Researcher: The target is a bacterial DUF5615 domain-containing protein: MKVYLDEDLSPVLAGLLRNHGIDATTAQDVGNVQLEDRAQLAYAAREGRAIVTANVIDFIALAHGAIATNTEHAGIVLVPSSFRGDEFHAIADAIFQALKPYRGGLHGLVLYLRRE

The starting antibody Fv, numbered sequentially along each chain, is: VH: EVQLQESGPSLVKPSQTLSLTCSVTGDSFKGDLWSWIRKFPGNKLEYMGYIDSNGKTGYHPSLKSRISITRDTSKNQYYLQLNSVTTEDTATYYCASDFNFVWGAGTTVTVSS VL: DIVLTQSPATLSVTPGDSVSLSCRASQSISKYLHWYQQKSHESPRLLIKYADELESGIPSRFSGSGSGTDFTLSINSVETEDFGMYFCQQSLRGLLTFGGGTKLEIK

Backbone model:
């Protein structure tokens, strides 16, 4: 599984995801912190990575726009505001469980994280 | 493999600032909380605070007015400053990589006249 | 603040006894509870992570259980090398606070 964390998420999460065997990169790792949300999604799609984001509203809108324009992406994982930003282990575990059924990738799916 | 080593003075006078360095090898400041923890003579552990890879800090409420944790990513080091120390700050100080579960060897600091 | 309360403060046993150490959280921390052993003049040694996962290299006589607010470290047939301090630590969020410790000592 390959994921890309946008700049809204703490880089701590990437380390925790790697401990679960997930290939995680961050906007910080690749110098993308200045990119707008559409460009973040495009970057993740080009790299074959599901994007993980706490910016739920904007990425739902981008997902709808991608359907309307027949534009593919590699999946979107939404971190709802019910998670506190400092709940690093809880968020990482939720991501791992959400991705577990999709070993071949999300293939354009949009997933909301649920607590364990 | 991540390895951590504390360095700094073993004796500090009351009212001075305690300054410690944690040197990190085998990894860079990515994907973890980098903390300072101390063990008092009575075998109690206190989580003093952390710094993350973005430089954001969190501090124990009882220390918030006199603690500072900073980093130098070019040297792969992070630092503890504890101002206005008293004899109650006498402890063994550890740095730790929290989510890797790795600790430094510890350094004992005595606060005494 | 999440407060961890360990009991008993001291546990005196004879080698070969089986024991249980308690850690209680002031609010639910799910499974984000870790157990450490610390002997004199040593750094803490991780025994159990995430309530019940035995760390590599730790003897199988150690086990952990619990979730939510009540957690237990069990040592089946205590050996002389097991005497020392035991701490629990939470990692759900914020400052990764420790319990007050349990001293395991020879009777």
């Amino acid at each position: 599984m390959k994921v890309y964390l946008d700049e809204d998420l703490s880089p701590v999460l990437a380390g925790l995801l790697r401990n679960h065997g997930i290939d995680a990169t961050t906007a910080q790792d690749v110098g993308n912190v200045q990119l707008e949300d559409r460009a973040q999604l495009a970057y993740a799609a080009r790299e074959g990575r599901a994007i993980v984001t706490a910016n739920v509203i904007d990425f739902i809108a981008l997902a709808h726009g991608a359907i309307a324009t027949n534009t593919e992406h590699a999946g979107i994982v939404l971190v709802p505001s019910s998670f506190r930003g400092d709940e690093f282990h809880a968020i990482a575990d939720a991501i791992f469980q959400a991705l577990k059924p999709y070993r071949g990738g999300l293939h354009g799916l949009v997933l909301y994280l649920r607590r364990e | 493999e991540v390895q951590l080593q504390e360095s700094g003075p073993s004796l500090v006078k009351p009212s001075q600032t305690l300054s410690l360095t944690c040197s990190v090898t085998g990894d860079s400041f990515k994907g973890d909380l980098w903390s300072w923890i101390r063990k008092f003579p009575g075998n109690k552990l206190e989580y003093m605070g952390y710094i993350d890879s973005n430089g954001k800090t969190g501090y124990h409420p009882s220390l918030k007015s006199r603690i500072s944790i900073t980093r130098d990513t070019s040297k792969n080091q992070y630092y503890l400053q504890l101002n206005s120390v008293t004899t109650e700050d006498t402890a063994t100080y550890y740095c730790a990589s929290d989510f890797n579960f790795v600790w430094g060897a510890g350094t004992t600091v005595t606060v005494s006249s | 603040d999440i407060v961890l309360t360990q009991s008993p403060a001291t546990l005196s046993v004879t080698p070969g006894d089986s024991v249980s150490l308690s850690c209680r959280a002031s609010q639910s921390i799910s499974k984000y509870l870790h157990w450490y052993q610390q002997k004199s003049h040593e750094s803490p040694r991780l025994l159990i992570k995430y309530a019940d996962e035995l760390e590599s290299g730790i003897p199988s006589r150690f086990s952990g259980s619990g979730s939510g607010t009540d957690f237990t470290l069990s040592i089946n047939s205590v050996e002389t090398e097991d005497f020392g301090m035991y701490f629990c630590q939470q990692s759900l969020r914020g400052l990764l606070t420790f319990g007050g410790g349990t001293k395991l000592e020879i009777k």

Modeller: All structures and binding changes here are computational predictions, not measurements.

Researcher: The first trial pairs heavy S53E with light Y32N. Heavy Ser53 grazes target Pro11, while light Tyr32 rests against target His89, Ala90 and Asp93, hydrogen-bonding to Asp93 and the His89 backbone. Is this a predicted improvement over the start?

Modeller: No, it's a step backward, with no reliable pose. Losing the tyrosine's contacts may be responsible, but the mutations aren't separated.

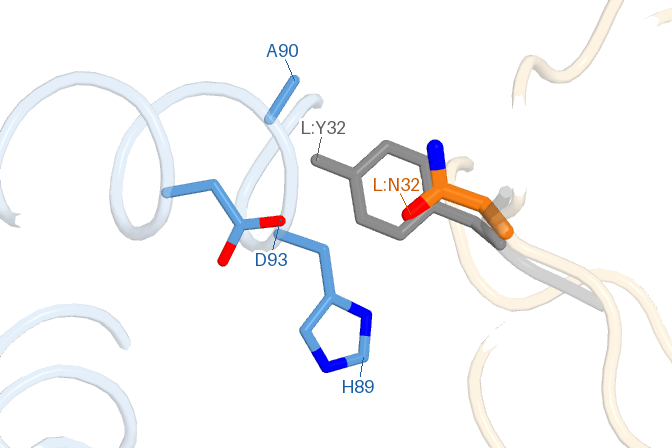
Light Y32N overlaid on the earlier pose, with the old side chain gray, the new one orange, and target His89, Ala90 and Asp93 blue. Each close-up shows one of several predicted models, with close polar atoms joined by dashes; the discussion ignores those that don't recur across predictions.

Researcher: Light Y32L replaces that same tyrosine alone. Would you keep it or drop it?

Modeller: Drop it; predicted binding suffers, and the pose is uncertain. Leucine is hydrophobic, but probably can't substitute for a flat ring whose hydroxyl reaches target Asp93.

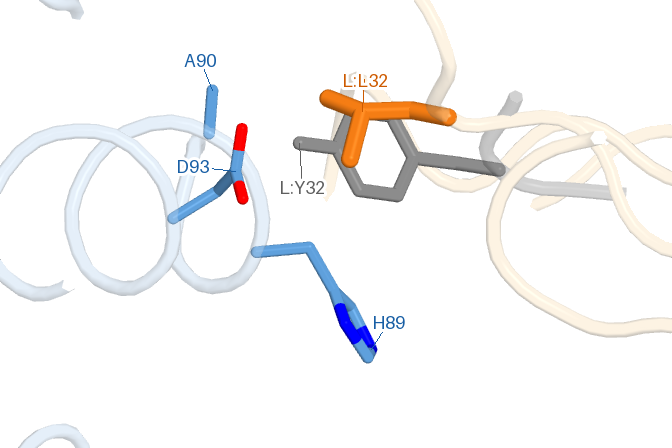
Light Y32L beside target His89, Ala90 and Asp93.

Researcher: Heavy S53D changes the serine that grazes target Pro11. Is the variant predicted to bind more tightly than the running best?

Modeller: Yes, more tightly, so it becomes the running best. The aspartate has no lasting target contact, which leaves the gain unexplained.

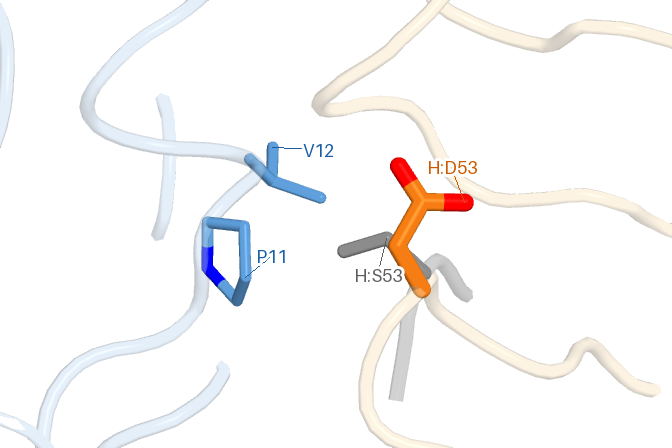
Heavy S53D with target Pro11 and Val12.

Researcher: Light Arg93, in CDR-L3, lies against target Arg84, Asp86 and Glu87, salt-bridging Glu87 despite Arg84's nearby positive charge. Suppose light R93P is introduced. What happens?

Modeller: Predicted binding weakens sharply, and no dependable pose emerges. Proline can't form the salt bridge and may also distort the loop.

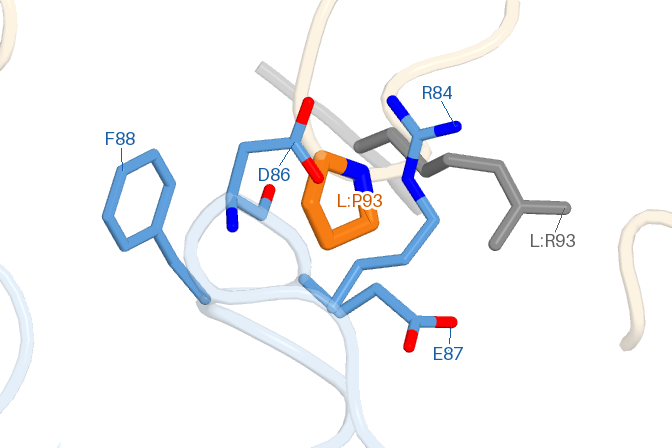
Light R93P overlaid on the earlier pose, with target Arg84, Asp86 and Glu87.

Researcher: Light Gly94 shares a backbone-to-backbone hydrogen bond with target Asp86. Is light G94N an improvement?

Modeller: No, it's a large predicted step backward, without a trustworthy pose. That bond may depend on glycine's small size or backbone freedom.

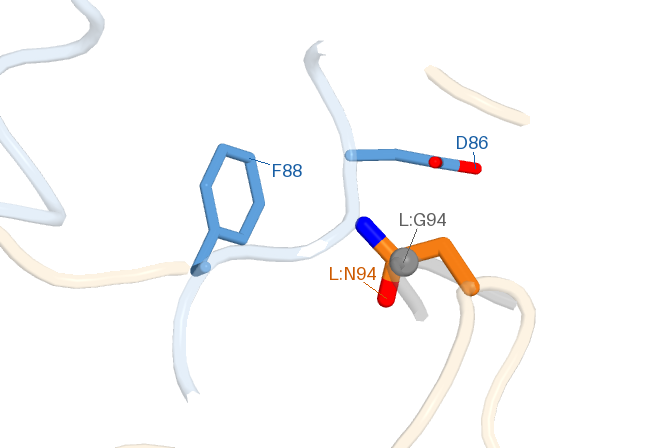
Light G94N near target Asp86 and Phe88.

Researcher: Heavy G31Q, light Y50R and light R93K come together. Heavy Gly31 skims target Pro11, Val12 and Gly15, light Tyr50 presses on and hydrogen-bonds to target His89, and light Arg93 pairs with target Glu87. Keep or drop?

Modeller: Drop them; modelled binding suffers badly, and the pose is unresolved. Losing the ring against target His89 is a plausible cause, though no single mutation can be blamed.

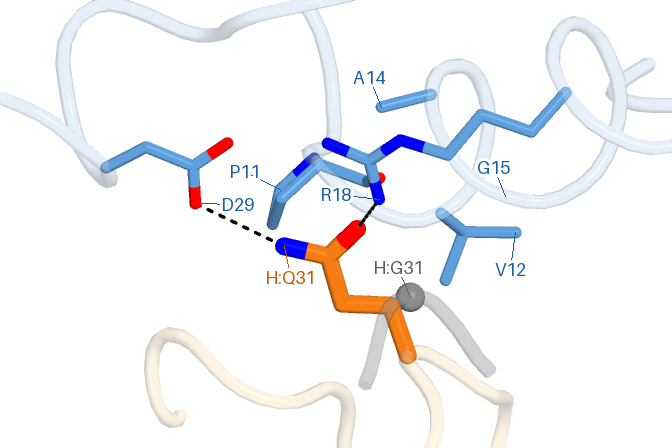
Heavy G31Q with target Pro11, Val12, Gly15 and Arg18.

Researcher: Light Y32D and R93A replace the tyrosine on target His89 and Asp93 and the arginine paired with target Glu87. Does this variant bind more tightly?

Modeller: No, it's predicted to bind far less tightly, with no clear pose. Both side chains' contacts are presumably lost, and the new aspartate may repel target Asp93.

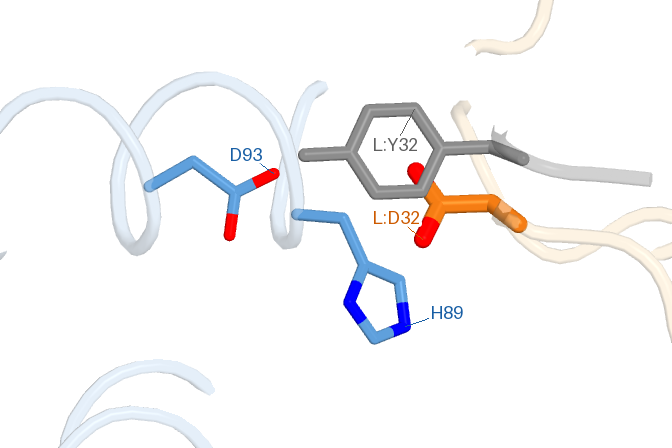
Light Y32D beside target His89 and Asp93.

Researcher: Heavy Asp32, in CDR-H1, only brushes target Val12. What would heavy D32V do?

Modeller: Binding is expected to weaken greatly, and the antibody can't be placed reliably. So slight a contact doesn't explain that; perhaps the aspartate supports the loop's shape.

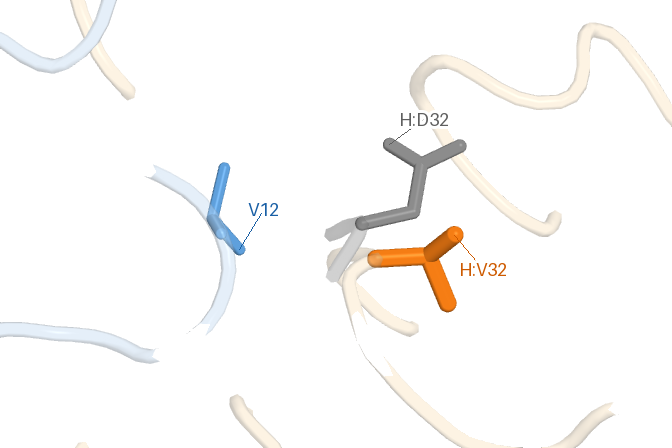
Heavy D32V near target Val12.

Researcher: Heavy G31D changes the CDR-H1 glycine skimming target Pro11, Val12 and Gly15. Is it an improvement over the running best?

Modeller: Yes, a predicted improvement, and it carries forward. The aspartate forms a salt bridge with Arg18 on a target helix. That apparently outweighs approaching the like charge of target Asp29 and losing light Ser91's hydrogen bonds to target His89.

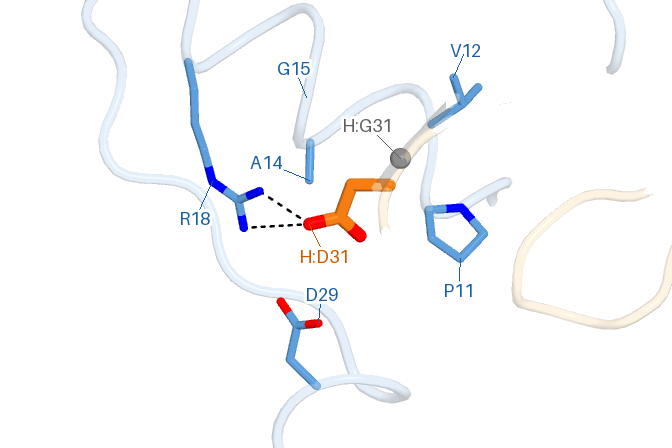
Heavy G31D with target Gly15, Arg18 and Asp29.

Researcher: Heavy Asp52, in CDR-H2, hydrogen-bonds to target Ser10. Would you keep heavy D52L?

Modeller: Drop it here; computed binding suffers greatly. Leucine only grazes target Ser10 and Phe88, and heavy Asn54 loses its hydrogen bond and packing with target Gln28. In this design, those losses seem to outweigh the return of light Ser91's bonds to target His89.

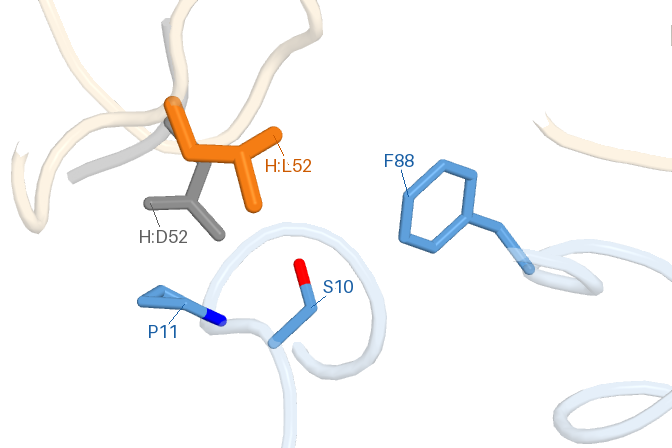
Heavy D52L with target Ser10, Pro11 and Phe88.

Researcher: Heavy Phe29, in CDR-H1, has no persistent target contact. Suppose heavy F29L is introduced. What happens?

Modeller: Little change is predicted, so the running best stays. Leucine doesn't engage the target either. Light Ser91 and Leu92 gain hydrogen bonds to target His89, with no evident benefit.

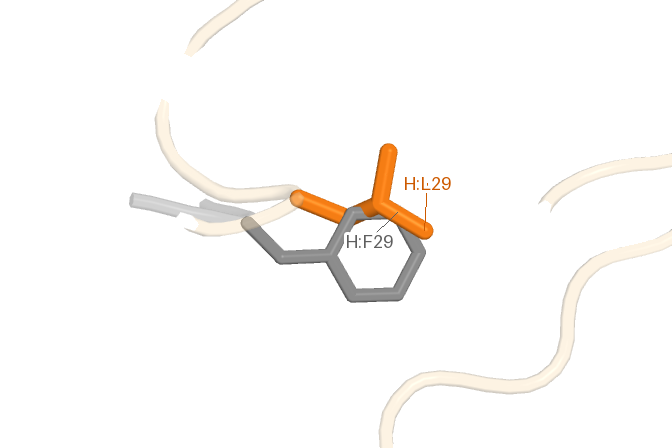
Heavy F29L, with no target residue close enough to draw.

Researcher: Light D52T, in CDR-L2, and light L96Y, in CDR-L3, replace residues with no consistent hold on the target. Is the pair an improvement?

Modeller: Yes, a predicted improvement, and both are kept. Light Tyr96 just reaches target Phe88 and His89, light Lys31 gains salt bridges to target Asp93 and Glu116, and heavy Asp52 trades its bond to target Ser10 for packing against Val12. Heavy Asp53 loses its packing with target Pro11, and heavy Asn54 its bond to target Gln28. The gain may reflect this wider resettling, and neither mutation alone can be credited.

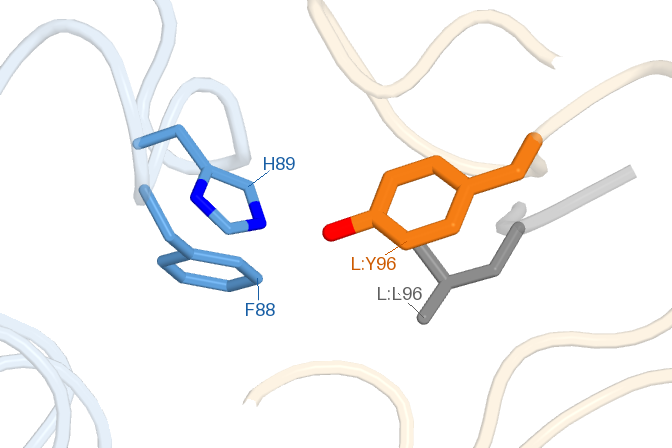
Light L96Y beside target Phe88 and His89.

Researcher: Next come heavy D52L, G58A and D98S. Heavy Asp52 now rests on target Val12, while heavy Gly58 and Asp98 make no stable target contact. Keep or drop?

Modeller: Keep them; predicted binding improves, giving a new running best. Leucine also rests on target Val12, the other two stay out of contact, and heavy Asp31 no longer sits close to target Asp29. Leucine may fit now because the bond to target Ser10 is already gone, leaving a hydrophobic contact, but its companion mutations could also account for the gain.

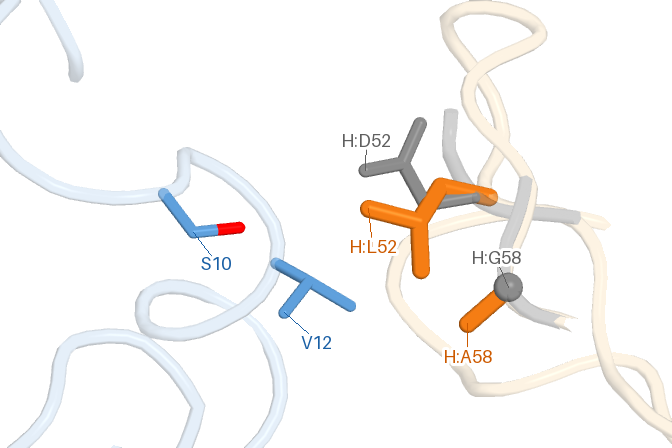
Heavy D52L and G58A with target Ser10 and Val12.

Researcher: Consider light S30D, Y50A and L92D. Light Ser30 has no regular target partner, light Tyr50 holds target His89, and light Leu92 leans on target Glu87. Does the variant bind more tightly?

Modeller: No, far less tightly in the prediction. Light Ala50 loses target His89, light Asp30 brushes target Glu116, and light Asp92 puts negative charge beside target Glu87, which loses its salt bridge and packing with light Arg93. The missing ring and charge repulsion may both contribute.

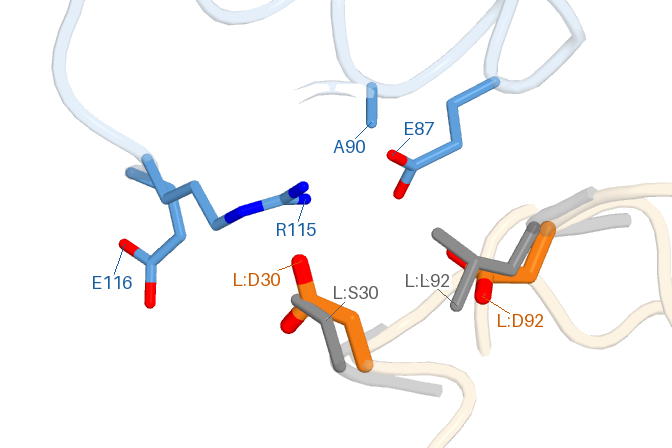
Light L92D and S30D with target Glu87, Ala90, Arg115 and Glu116.

Researcher: Light Tyr32, in CDR-L1, covers target His89, Ala90 and Asp93 and hydrogen-bonds to Asp93. What would light Y32R do?

Modeller: Predicted binding drops steeply, with no convincing pose. Arginine could in principle pair with target Asp93, but charge apparently can't replace the ring's fit.

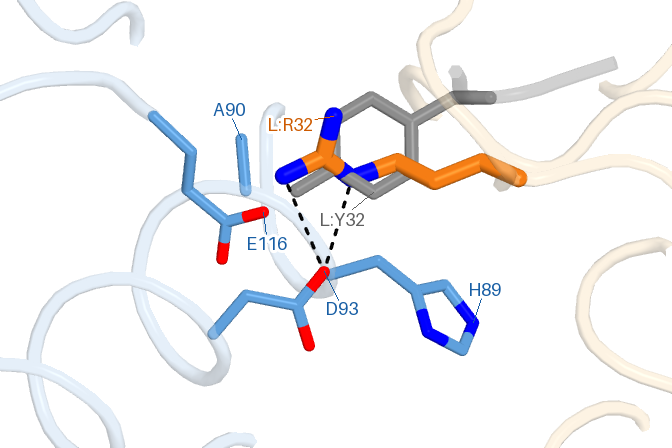
Light Y32R with target His89, Ala90, Asp93 and Glu116.

Researcher: Light Y32S puts serine in place of that tyrosine on target His89, Ala90 and Asp93. Is it an improvement?

Modeller: No, it's a large step backward in predicted binding. The antibody adopts a different pose, where the serine merely grazes target Leu109. A hydroxyl without the ring's reach and surface seems insufficient.

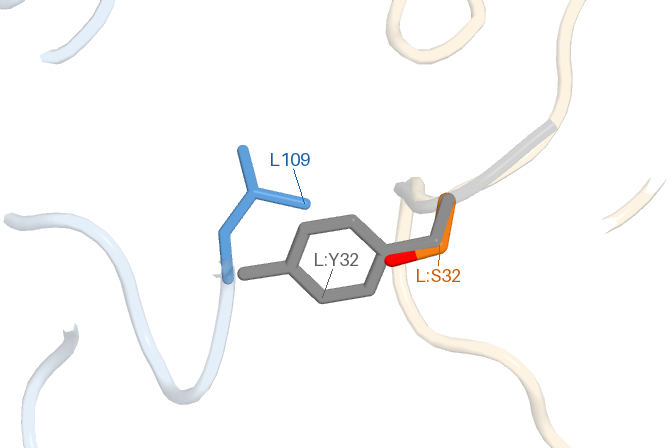
Light Y32S near target Leu109, with the old binder overlaid on the new pose.

Researcher: Which design is best overall?

Modeller: The one carrying heavy G31D, D52L, S53D, G58A and D98S with light D52T and L96Y. It is predicted to bind far better than the start, with a confidently modelled interface: VH: EVQLQESGPSLVKPSQTLSLTCSVTGDSFKDDLWSWIRKFPGNKLEYMGYILDNGKTAYHPSLKSRISITRDTSKNQYYLQLNSVTTEDTATYYCASSFNFVWGAGTTVTVSS VL: DIVLTQSPATLSVTPGDSVSLSCRASQSISKYLHWYQQKSHESPRLLIKYATELESGIPSRFSGSGSGTDFTLSINSVETEDFGMYFCQQSLRGLYTFGGGTKLEIK

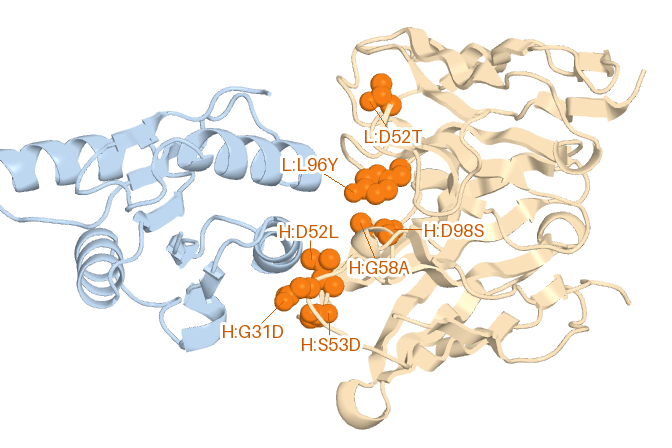
The final complex, with the target pale blue, the binder pale orange, and side chains that differ from the start as orange spheres.

Researcher: What does this target want from a binder?

Modeller: The predictions favor tyrosines against the target helix carrying His89. The case is clearest for light Tyr32, where every replacement fares worse; light Tyr50 is only ever changed alongside other residues. On the adjoining target loop, they favor light Arg93 for Glu87 and light Gly94 for the Asp86 backbone.

Complementary charges appear useful: heavy Asp31 facing target Arg18, and light Lys31 facing target Asp93 and Glu116. Heavy Leu33 and Phe99, both unvaried, join heavy Leu52 over the target's hydrophobic Val12, Leu16 and Phe88, though that last leucine's value depends on context. Aspartates are also favored at heavy 32 and 53, for reasons the contacts don't reveal.

The predictions argue against removing either tyrosine, placing proline at light 93 or asparagine at light 94, and, more tentatively, adding negative charge beside target Glu87 or Asp93.